Designing a minibinder against a bacterial PIN domain-containing protein

The target, a bacterial PIN domain-containing protein, had this sequence: MRVVLADTSYFVAILHPRDGLHERALKVSEQMGQFKMVTTEMILSELLAYFGRKGQHLRYLAVSFVATLRENPNTEIVPQTSSQFREAFRLYRDRPDKAWSLTDCASIVLMKQRGFSEALTHDHHFVQAGFIALLVADAPPSE

The starting design was a 64-residue minibinder: MTIEEKRKELKKRMIKVFEKIFKNIGIPLGYIKEEIEKMDFESKEEFEKVADVFEEAAKEVLKQ

In silico complex, binder last:
């Protein structure tokens, strides 16, 4: 079973039908079949901030989605720790040449530590870090 | 359609959208259906904000 990191852009794409990535996110998810999803509390914080600015109904919808992920056996939500924050902060400090957010840095560190190579994301920052961003561009030829 | 009928139709379509999404990604619908069913739009503006997110995606079907 594939293990992939899912970031904010993936969750927004699947939960927001008007998002420009909505259909691509659904197609990629379908093509993957069964997979284990890993995400972080930093990512979920960004998701909640995104929907929280859109009124009470979409705020509560996002809350319900997070509650659903917490109960899903094929989803792991990595809790935020001081150690993870410091490691992400160090990468953030050490790469001023990149436009990587602190959340990007935390995700990159997690993926390296866990040995994940794939992320459900449209964020090119994951490609810059040497990972496969499953929502970036069309699927390459399957040669 | 009356305002109330439009609100009920929006909820039905939202549930169908999420049923399809969550089936494709292997996540049960969970609390999402209950949250949608509980939506009580306090104003036309609140309804339109939610409809803007969902009704546009299903707009062609509603016109048939």
């Amino acid at each position: 079973m594939r293990v992939v990191l899912a970031d904010t852009s993936y969750f927004v794409a699947i939960l927001h039908p008007r998002d420009g990535l909505h259909e691509r996110a659904l197609k990629v998810s379908e093509q993957m079949g069964q997979f284990k999803m890993v995400t972080t509390e930093m990512i979920l914080s960004e998701l909640l901030a995104y929907f929280g600015r859109k009124g009470q109904h979409l705020r509560y919808l996002a809350v319900s989605f997070v509650a659903t992920l917490r109960e899903n056996p094929n989803t792991e939500i990595v809790p935020q720790t001081s150690s993870q924050f410091r490691e992400a902060f160090r990468l953030y400090r050490d790469r001023p040449d990149k436009a990587w957010s602190l959340t990007d840095c935390a995700s990159i560190v997690l993926m390296k530590q866990r040995g994940f190579s794939e992320a459900l994301t449209h964020d090119h920052h994951f490609v810059q870090a040497g990972f496969i961003a499953l929502l970036v561009a069309d699927a390459p030829p399957s040669e | 359609m009356t305002i109330e009928e439009k609100r009920k139709e929006l909820k039905k379509r939202m549930i169908k959208v999420f049923e399809k999404i969550f089936k494709n990604i292997g996540i049960p619908l969970g609390y999402i259906k209950e949250e949608i069913e509980k939506m009580d739009f306090e104003s036309k503006e609140e309804f339109e904000k939610v409809a803007d997110v969902f009704e546009e995606a299903a707009k062609e079907v509603l016109k048939q």

All structures and binding outcomes described here came from computational prediction, not from measurement.

Round 1 made the binder changes N24K/V53I. N24, in the first helix, had only grazed target S29 and E30, while V53, in the third, had packed against target H16 and L58. Computed binding went up sharply, and the variant became the incumbent. K24 lay against target L26 and E30, I53 kept the valine's partners, and binder E35 gained a hydrogen bond to target S64. Lysine's reach and positive charge plausibly suited the surface around E30, and isoleucine offered more nonpolar bulk, but their contributions could not be separated.

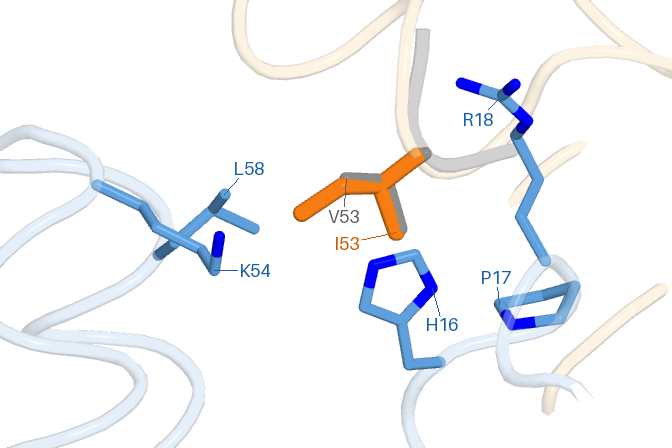
V53I beside target H16, P17, R18 and L58, with the old side chain gray, the new one orange and target residues blue. Dashes in these pictures mark polar contacts in a single prediction; the text counts only contacts that most of the models share.

Round 2 tried V17L/I32F/E46Y. V17 had brushed target P17, and I32, in the second helix, had rested on target L61, S64 and F65. E46, in the third, had hydrogen-bonded to target Q56 and H57. Predicted affinity decreased greatly, so the incumbent stayed. L17 remained marginal, F32 met the same partners, and Y46 packed against target G55, Q56 and H57 without the hydrogen bonds. Binder Y31 and E35 also lost their hydrogen bonds to the target, suggesting that the larger phenylalanine may have displaced the second helix.

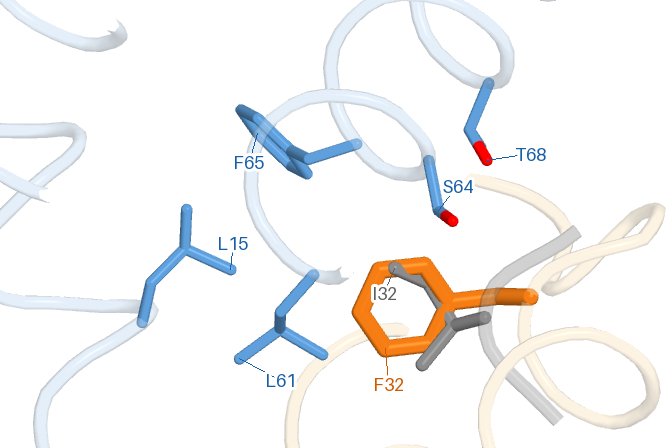
I32F with target L61, S64 and F65.

Round 3 introduced E42W/F54G. E42, in a loop, had made slight contact with target Q56, and F54, in the third helix, had leaned on target P17. The pair was predicted to be very harmful, leaving no reliable bound arrangement. Glycine removed a ring suited to packing on proline and may have weakened the helix, though the bulky tryptophan could also have interfered.

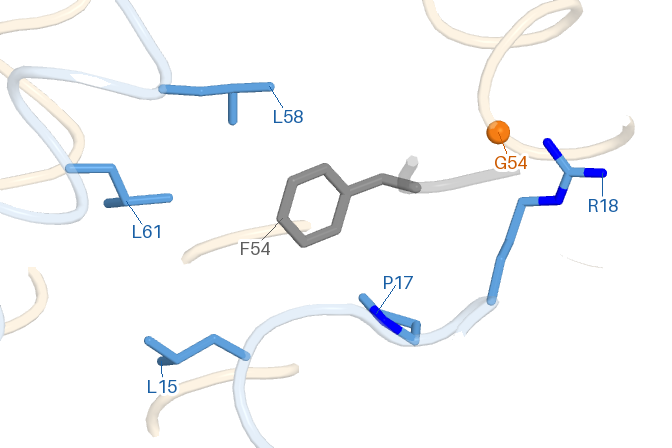
F54G, overlaid on the earlier design's pose, near target L15, P17 and R18.

Round 4 tested L29A/G30L/E35R. Loop residues L29 and G30 had skimmed target T68, while E35, in the second helix, had packed on target Y60 and S64 and hydrogen-bonded to the latter. Predicted binding was greatly reduced, and the model could not place the binder with confidence. The turn may have needed glycine's flexibility, or arginine may have fitted poorly where glutamate had accepted a hydrogen bond.

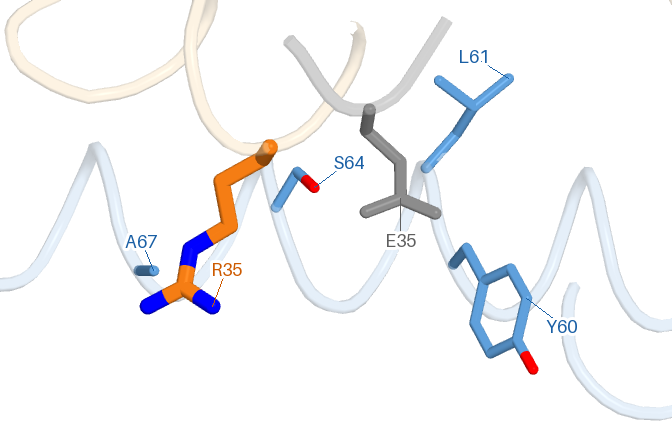
E35R with target Y60, L61 and S64.

Round 5 combined F41L/K49E/E55Q. Loop residue F41 had packed on target H57. In the third helix, K49 had lightly touched target K54, G55 and L58, and E55 had formed a salt bridge with target R18. Computed binding went down, and the incumbent held. L41 still met target H57 and E49 stayed peripheral, while Q55 made a neutral hydrogen bond to target R18. Losing the charge pair may have mattered, as may the loss of binder D40's backbone hydrogen bond to target H57.

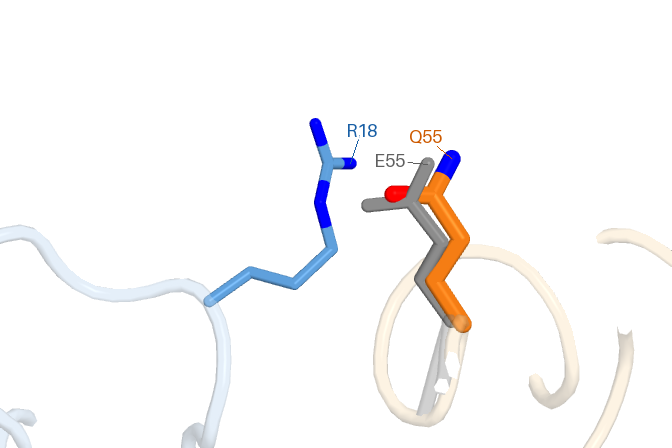
E55Q beside target R18.

Round 6 brought in K8E/K20Y/D40N/V50L. K8 and K20, in the first helix, had lacked steady target contacts. Loop residue D40 had made a backbone hydrogen bond to target H57, and V50, in the third helix, had scarcely reached target H57 and L58. Predicted affinity increased, and all four changes entered the incumbent. Y20 settled on target L26, L50 packed on target H57 and L58, and binder K24 formed a salt bridge with target E30. E8 stayed off the interface and N40 made only light contact. The added nonpolar packing was a likely source of the gain, which came even though binder E55 lost its salt bridge to target R18.

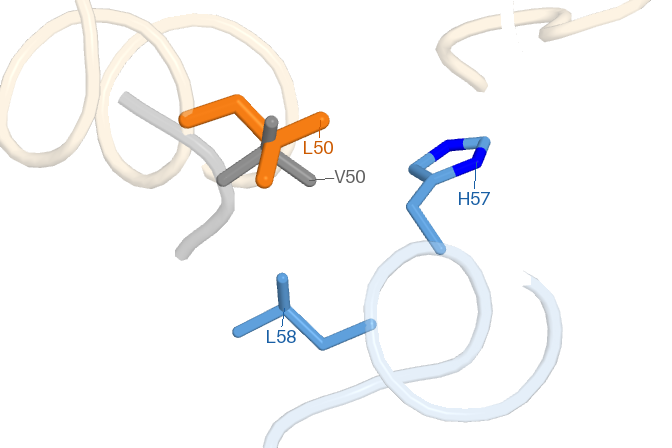
V50L with target H57 and L58.

Round 7 tried K24G/Y31E/M39L. K24 had lain on target L26 and paired with target E30. Y31, in the second helix, had covered target S64, A67, T68 and E71, hydrogen-bonding to E71 and, through the backbone, to T68. Loop residue M39 had packed on target H57 and L61. The set was expected to hurt badly and yielded no dependable complex. Glycine removed the lysine's packing and charge, while glutamate at 31 may have been repelled by target E71.

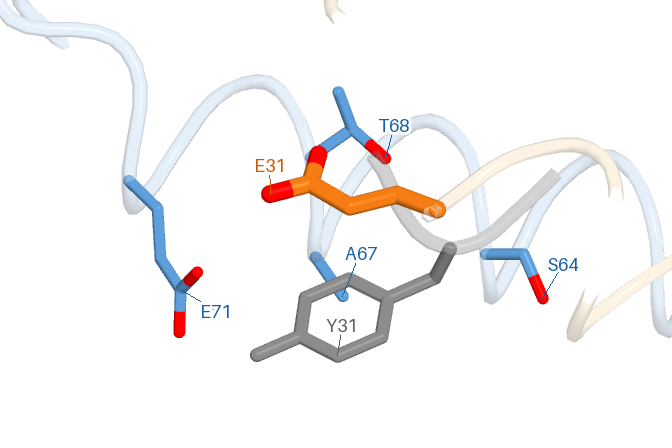
Y31E, overlaid on the earlier design's pose, with target S64, A67, T68 and E71.

Round 8 made the changes L29T/G30L/Y31N/I32F. L29 and G30 had sat at the edge of target T68, Y31 had spanned target S64, A67, T68 and E71, and I32 had rested on target L61, S64 and F65. Computed binding fell steeply, with no convincing placement. G30L and I32F had each appeared in an earlier losing variant, so a strained turn or crowding were plausible causes, though neither was isolated.

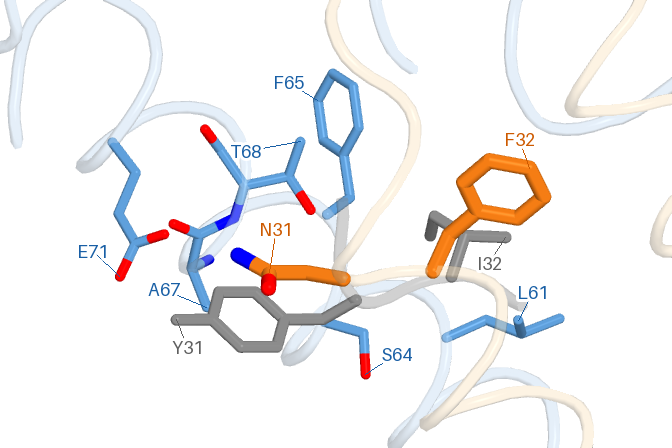
Y31N/I32F, overlaid on the earlier design's pose, with target L61, S64, F65, T68 and E71.

Round 9 tested F18L/K24E/E35R. F18, in the first helix, had packed on target L15 and L61. K24 had paired with target E30, and E35 had lain against target Y60, L61 and S64, hydrogen-bonding to the serine. Predicted binding was much reduced, and the binder's position became uncertain. Glutamate at 24 would have faced a like charge, and leucine at 18 offered less surface than the ring. E35R was again a possible contributor.

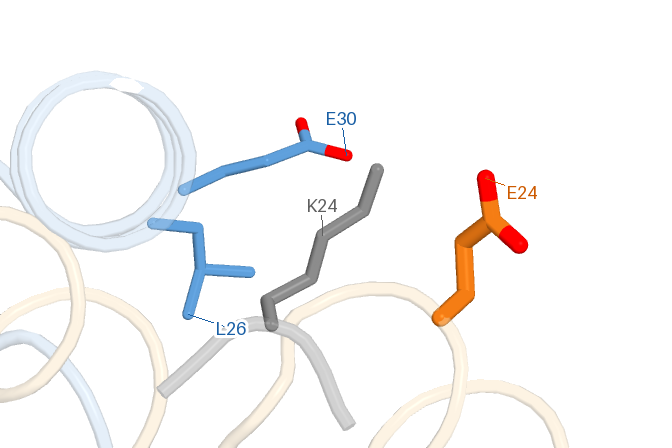
K24E, overlaid on the earlier design's pose, beside target L26 and E30.

Round 10 introduced P28F/I53R. Loop residue P28 had brushed target T68 and N72, and I53 had packed on target H16. Predicted affinity dropped sharply, and no trustworthy pose emerged. Arginine would have brought positive charge into a packing site near target R18, and losing proline may have reshaped the loop.

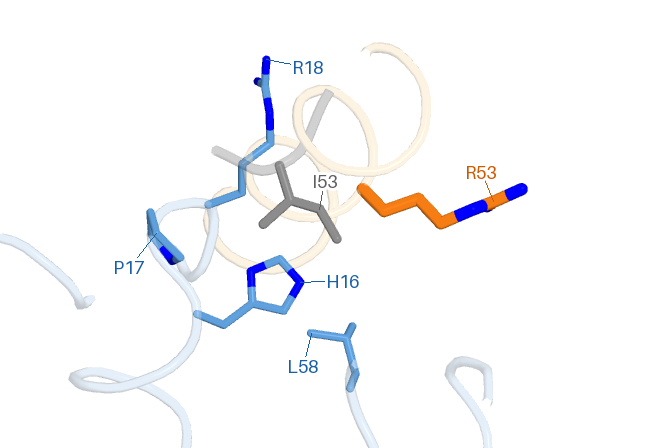
I53R, overlaid on the earlier design's pose, with target H16, P17, R18 and L58.

Round 11 combined M14Q/Y20N/L29T/A57L. M14, in the first helix, had grazed target L61, and L29 had grazed target T68. Y20 had rested on target L26, and A57, in the third helix, on target P17. Together they were predicted to be very harmful, and the complex could not be modelled reliably. Leucine may have been too large for the space beside the proline, while the other changes traded hydrophobic surface for polar groups.

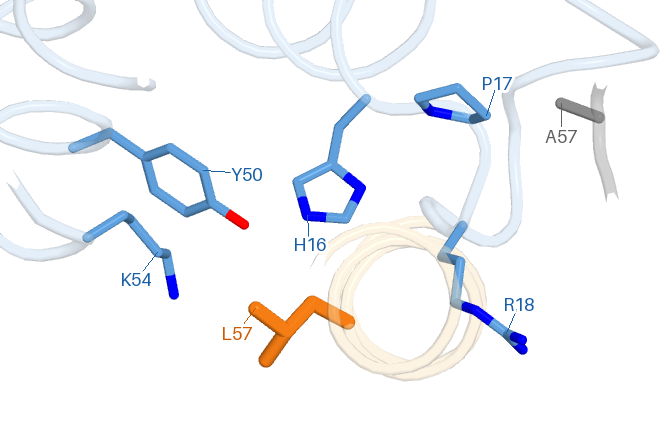
A57L, overlaid on the earlier design's pose, near target H16, P17 and R18.

Round 12 tried M14I/L29N/E35L/L50H. M14 and L29 had made light contact with target L61 and T68, respectively. E35 had hydrogen-bonded to target S64, and L50 had packed on target H57 and L58. Computed binding went far down, without a settled pose. Leucine could not supply the glutamate's hydrogen bond, and the more polar histidine may have matched target L58 poorly.

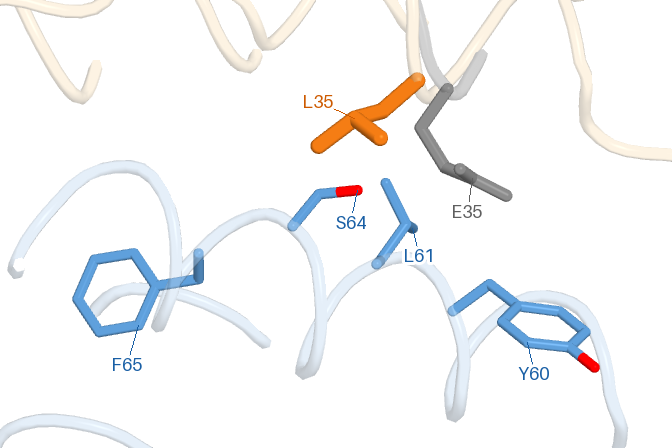
E35L, overlaid on the earlier design's pose, with target Y60, L61 and S64.

Round 13 tested E35L/M39F/I53N. E35 had lain against target Y60, L61 and S64, M39 against target H57 and L61, and I53 against target H16. The combination was expected to hurt greatly, and the model found no secure fit. Asparagine probably packed less well than isoleucine, and a rigid ring may have crowded the methionine's site. Every variant replacing E35 had fared poorly, though always with other changes present.

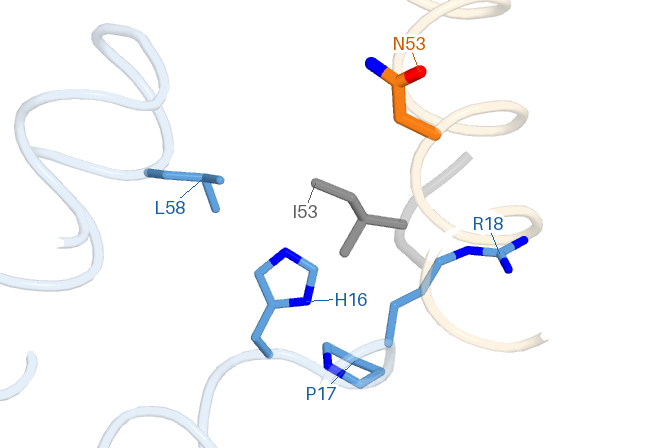
I53N, overlaid on the earlier design's pose, with target H16, P17, R18 and L58.

Round 14 made the changes Y31I/E46T. Y31 had packed along the target helix and hydrogen-bonded to its E71, while E46 had hydrogen-bonded to target Q56 and H57. Predicted affinity decreased greatly, and the binding mode was unresolved. Threonine was probably too short to replace the glutamate's bonds, which tyrosine had also lost, although Y31I may have shared responsibility.

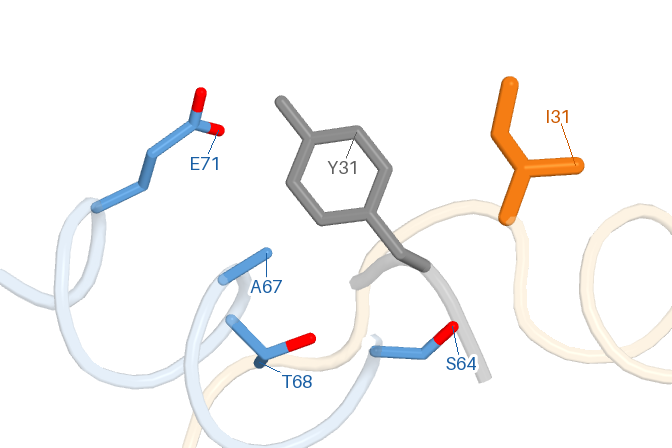
Y31I, overlaid on the earlier design's pose, with target S64, A67, T68 and E71.

Round 15 introduced F18Y/I27L/Y31K. F18 had packed on target L15 and L61, and loop residue I27 had loosely touched target M37, T68, L69, N72 and T75. Y31 had covered target S64, A67, T68 and E71. Predicted binding was essentially unchanged, so the incumbent stayed. Y18 kept the ring's packing and added a hydrogen bond to the backbone of target L15, and L27 packed on target N72. K31 only skimmed the tyrosine's partners, and binder E35 lost its bond to target S64, so gains and losses may have cancelled. Tyrosine at 31 was evidently dispensable here, perhaps because lysine's charge suited the vicinity of target E71.

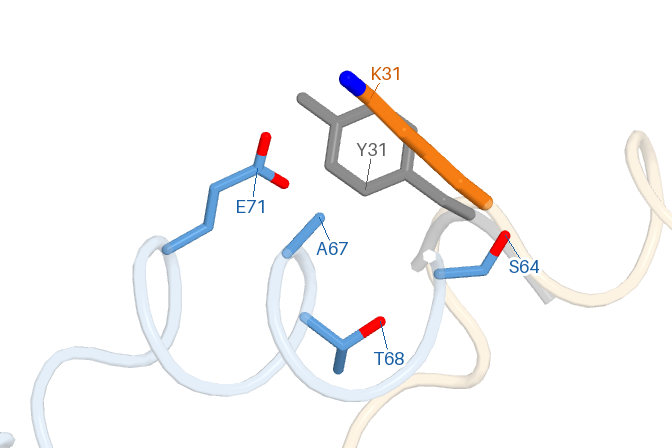
Y31K with target S64, A67, T68 and E71.

Round 16 tried F18Y/Y31K/L62E. F18 had rested on target L15 and L61, and Y31 on the stretch from target S64 to E71. L62, near the binder's end, had made no steady target contact. Predicted binding was improved, and this variant became the incumbent. Y18 again bonded to the backbone of target L15, K31 made only slight contact, and E62 stayed off the interface. Binder F41 gained a backbone hydrogen bond to target H57, and binder E35 kept its bond to target S64. The advantage over round 15 could have come from keeping I27 or adding E62, and the contacts did not settle which.

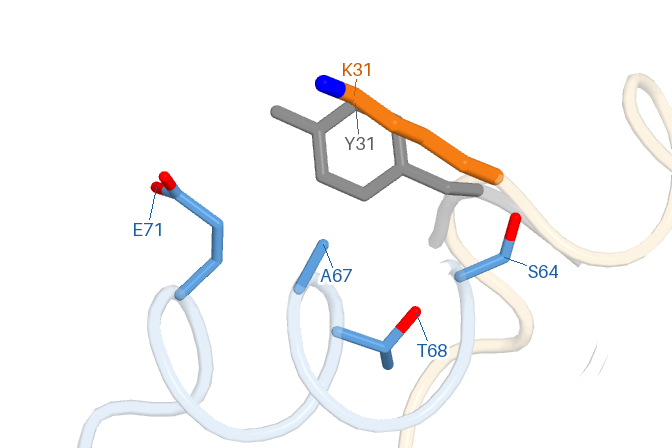
Y31K alongside target S64, A67, T68 and E71.

The best design was that of round 16, carrying K8E/F18Y/K20Y/N24K/Y31K/D40N/V50L/V53I/L62E. It had a confidently modelled interface and far better predicted binding than the start. Its sequence was: MTIEEKREELKKRMIKVYEYIFKKIGIPLGKIKEEIEKMNFESKEEFEKLADIFEEAAKEVEKQ

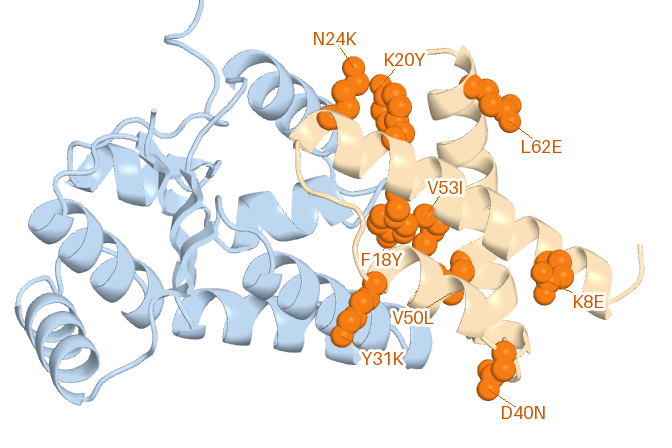
The whole final complex, with the target pale blue, the binder pale orange and side chains that differ from the start as orange spheres.

The predictions favored a hydrophobic center, with binder Y18, F22, I32 and I36 covering target L15, L61 and F65, and tyrosine at 18 also offering a hydroxyl to the target backbone. Binder Y20, I21 and I25 extended this packing over target I14 and L26. Binder L50 suited target H57 and L58, while I53, F54 and a small A57 fitted around target P17. At the edges, the predictions favored lysine at binder 24 opposite target E30, glutamate at 35 for target S64, glutamate at 46 for target Q56 and H57, and acidic residues at 52 and 56 around target R18.

The predictions disfavored variants that lost the positive charge at binder 24, enlarged I32 or A57, put polar residues at 50 or 53, removed the ring at 54, replaced E35 or E46, or altered the turn at 28 to 30. Position 31 accepted lysine, whereas variants with glutamate, asparagine or isoleucine there fared poorly. Because every round combined changes, these preferences remained inferences about individual positions.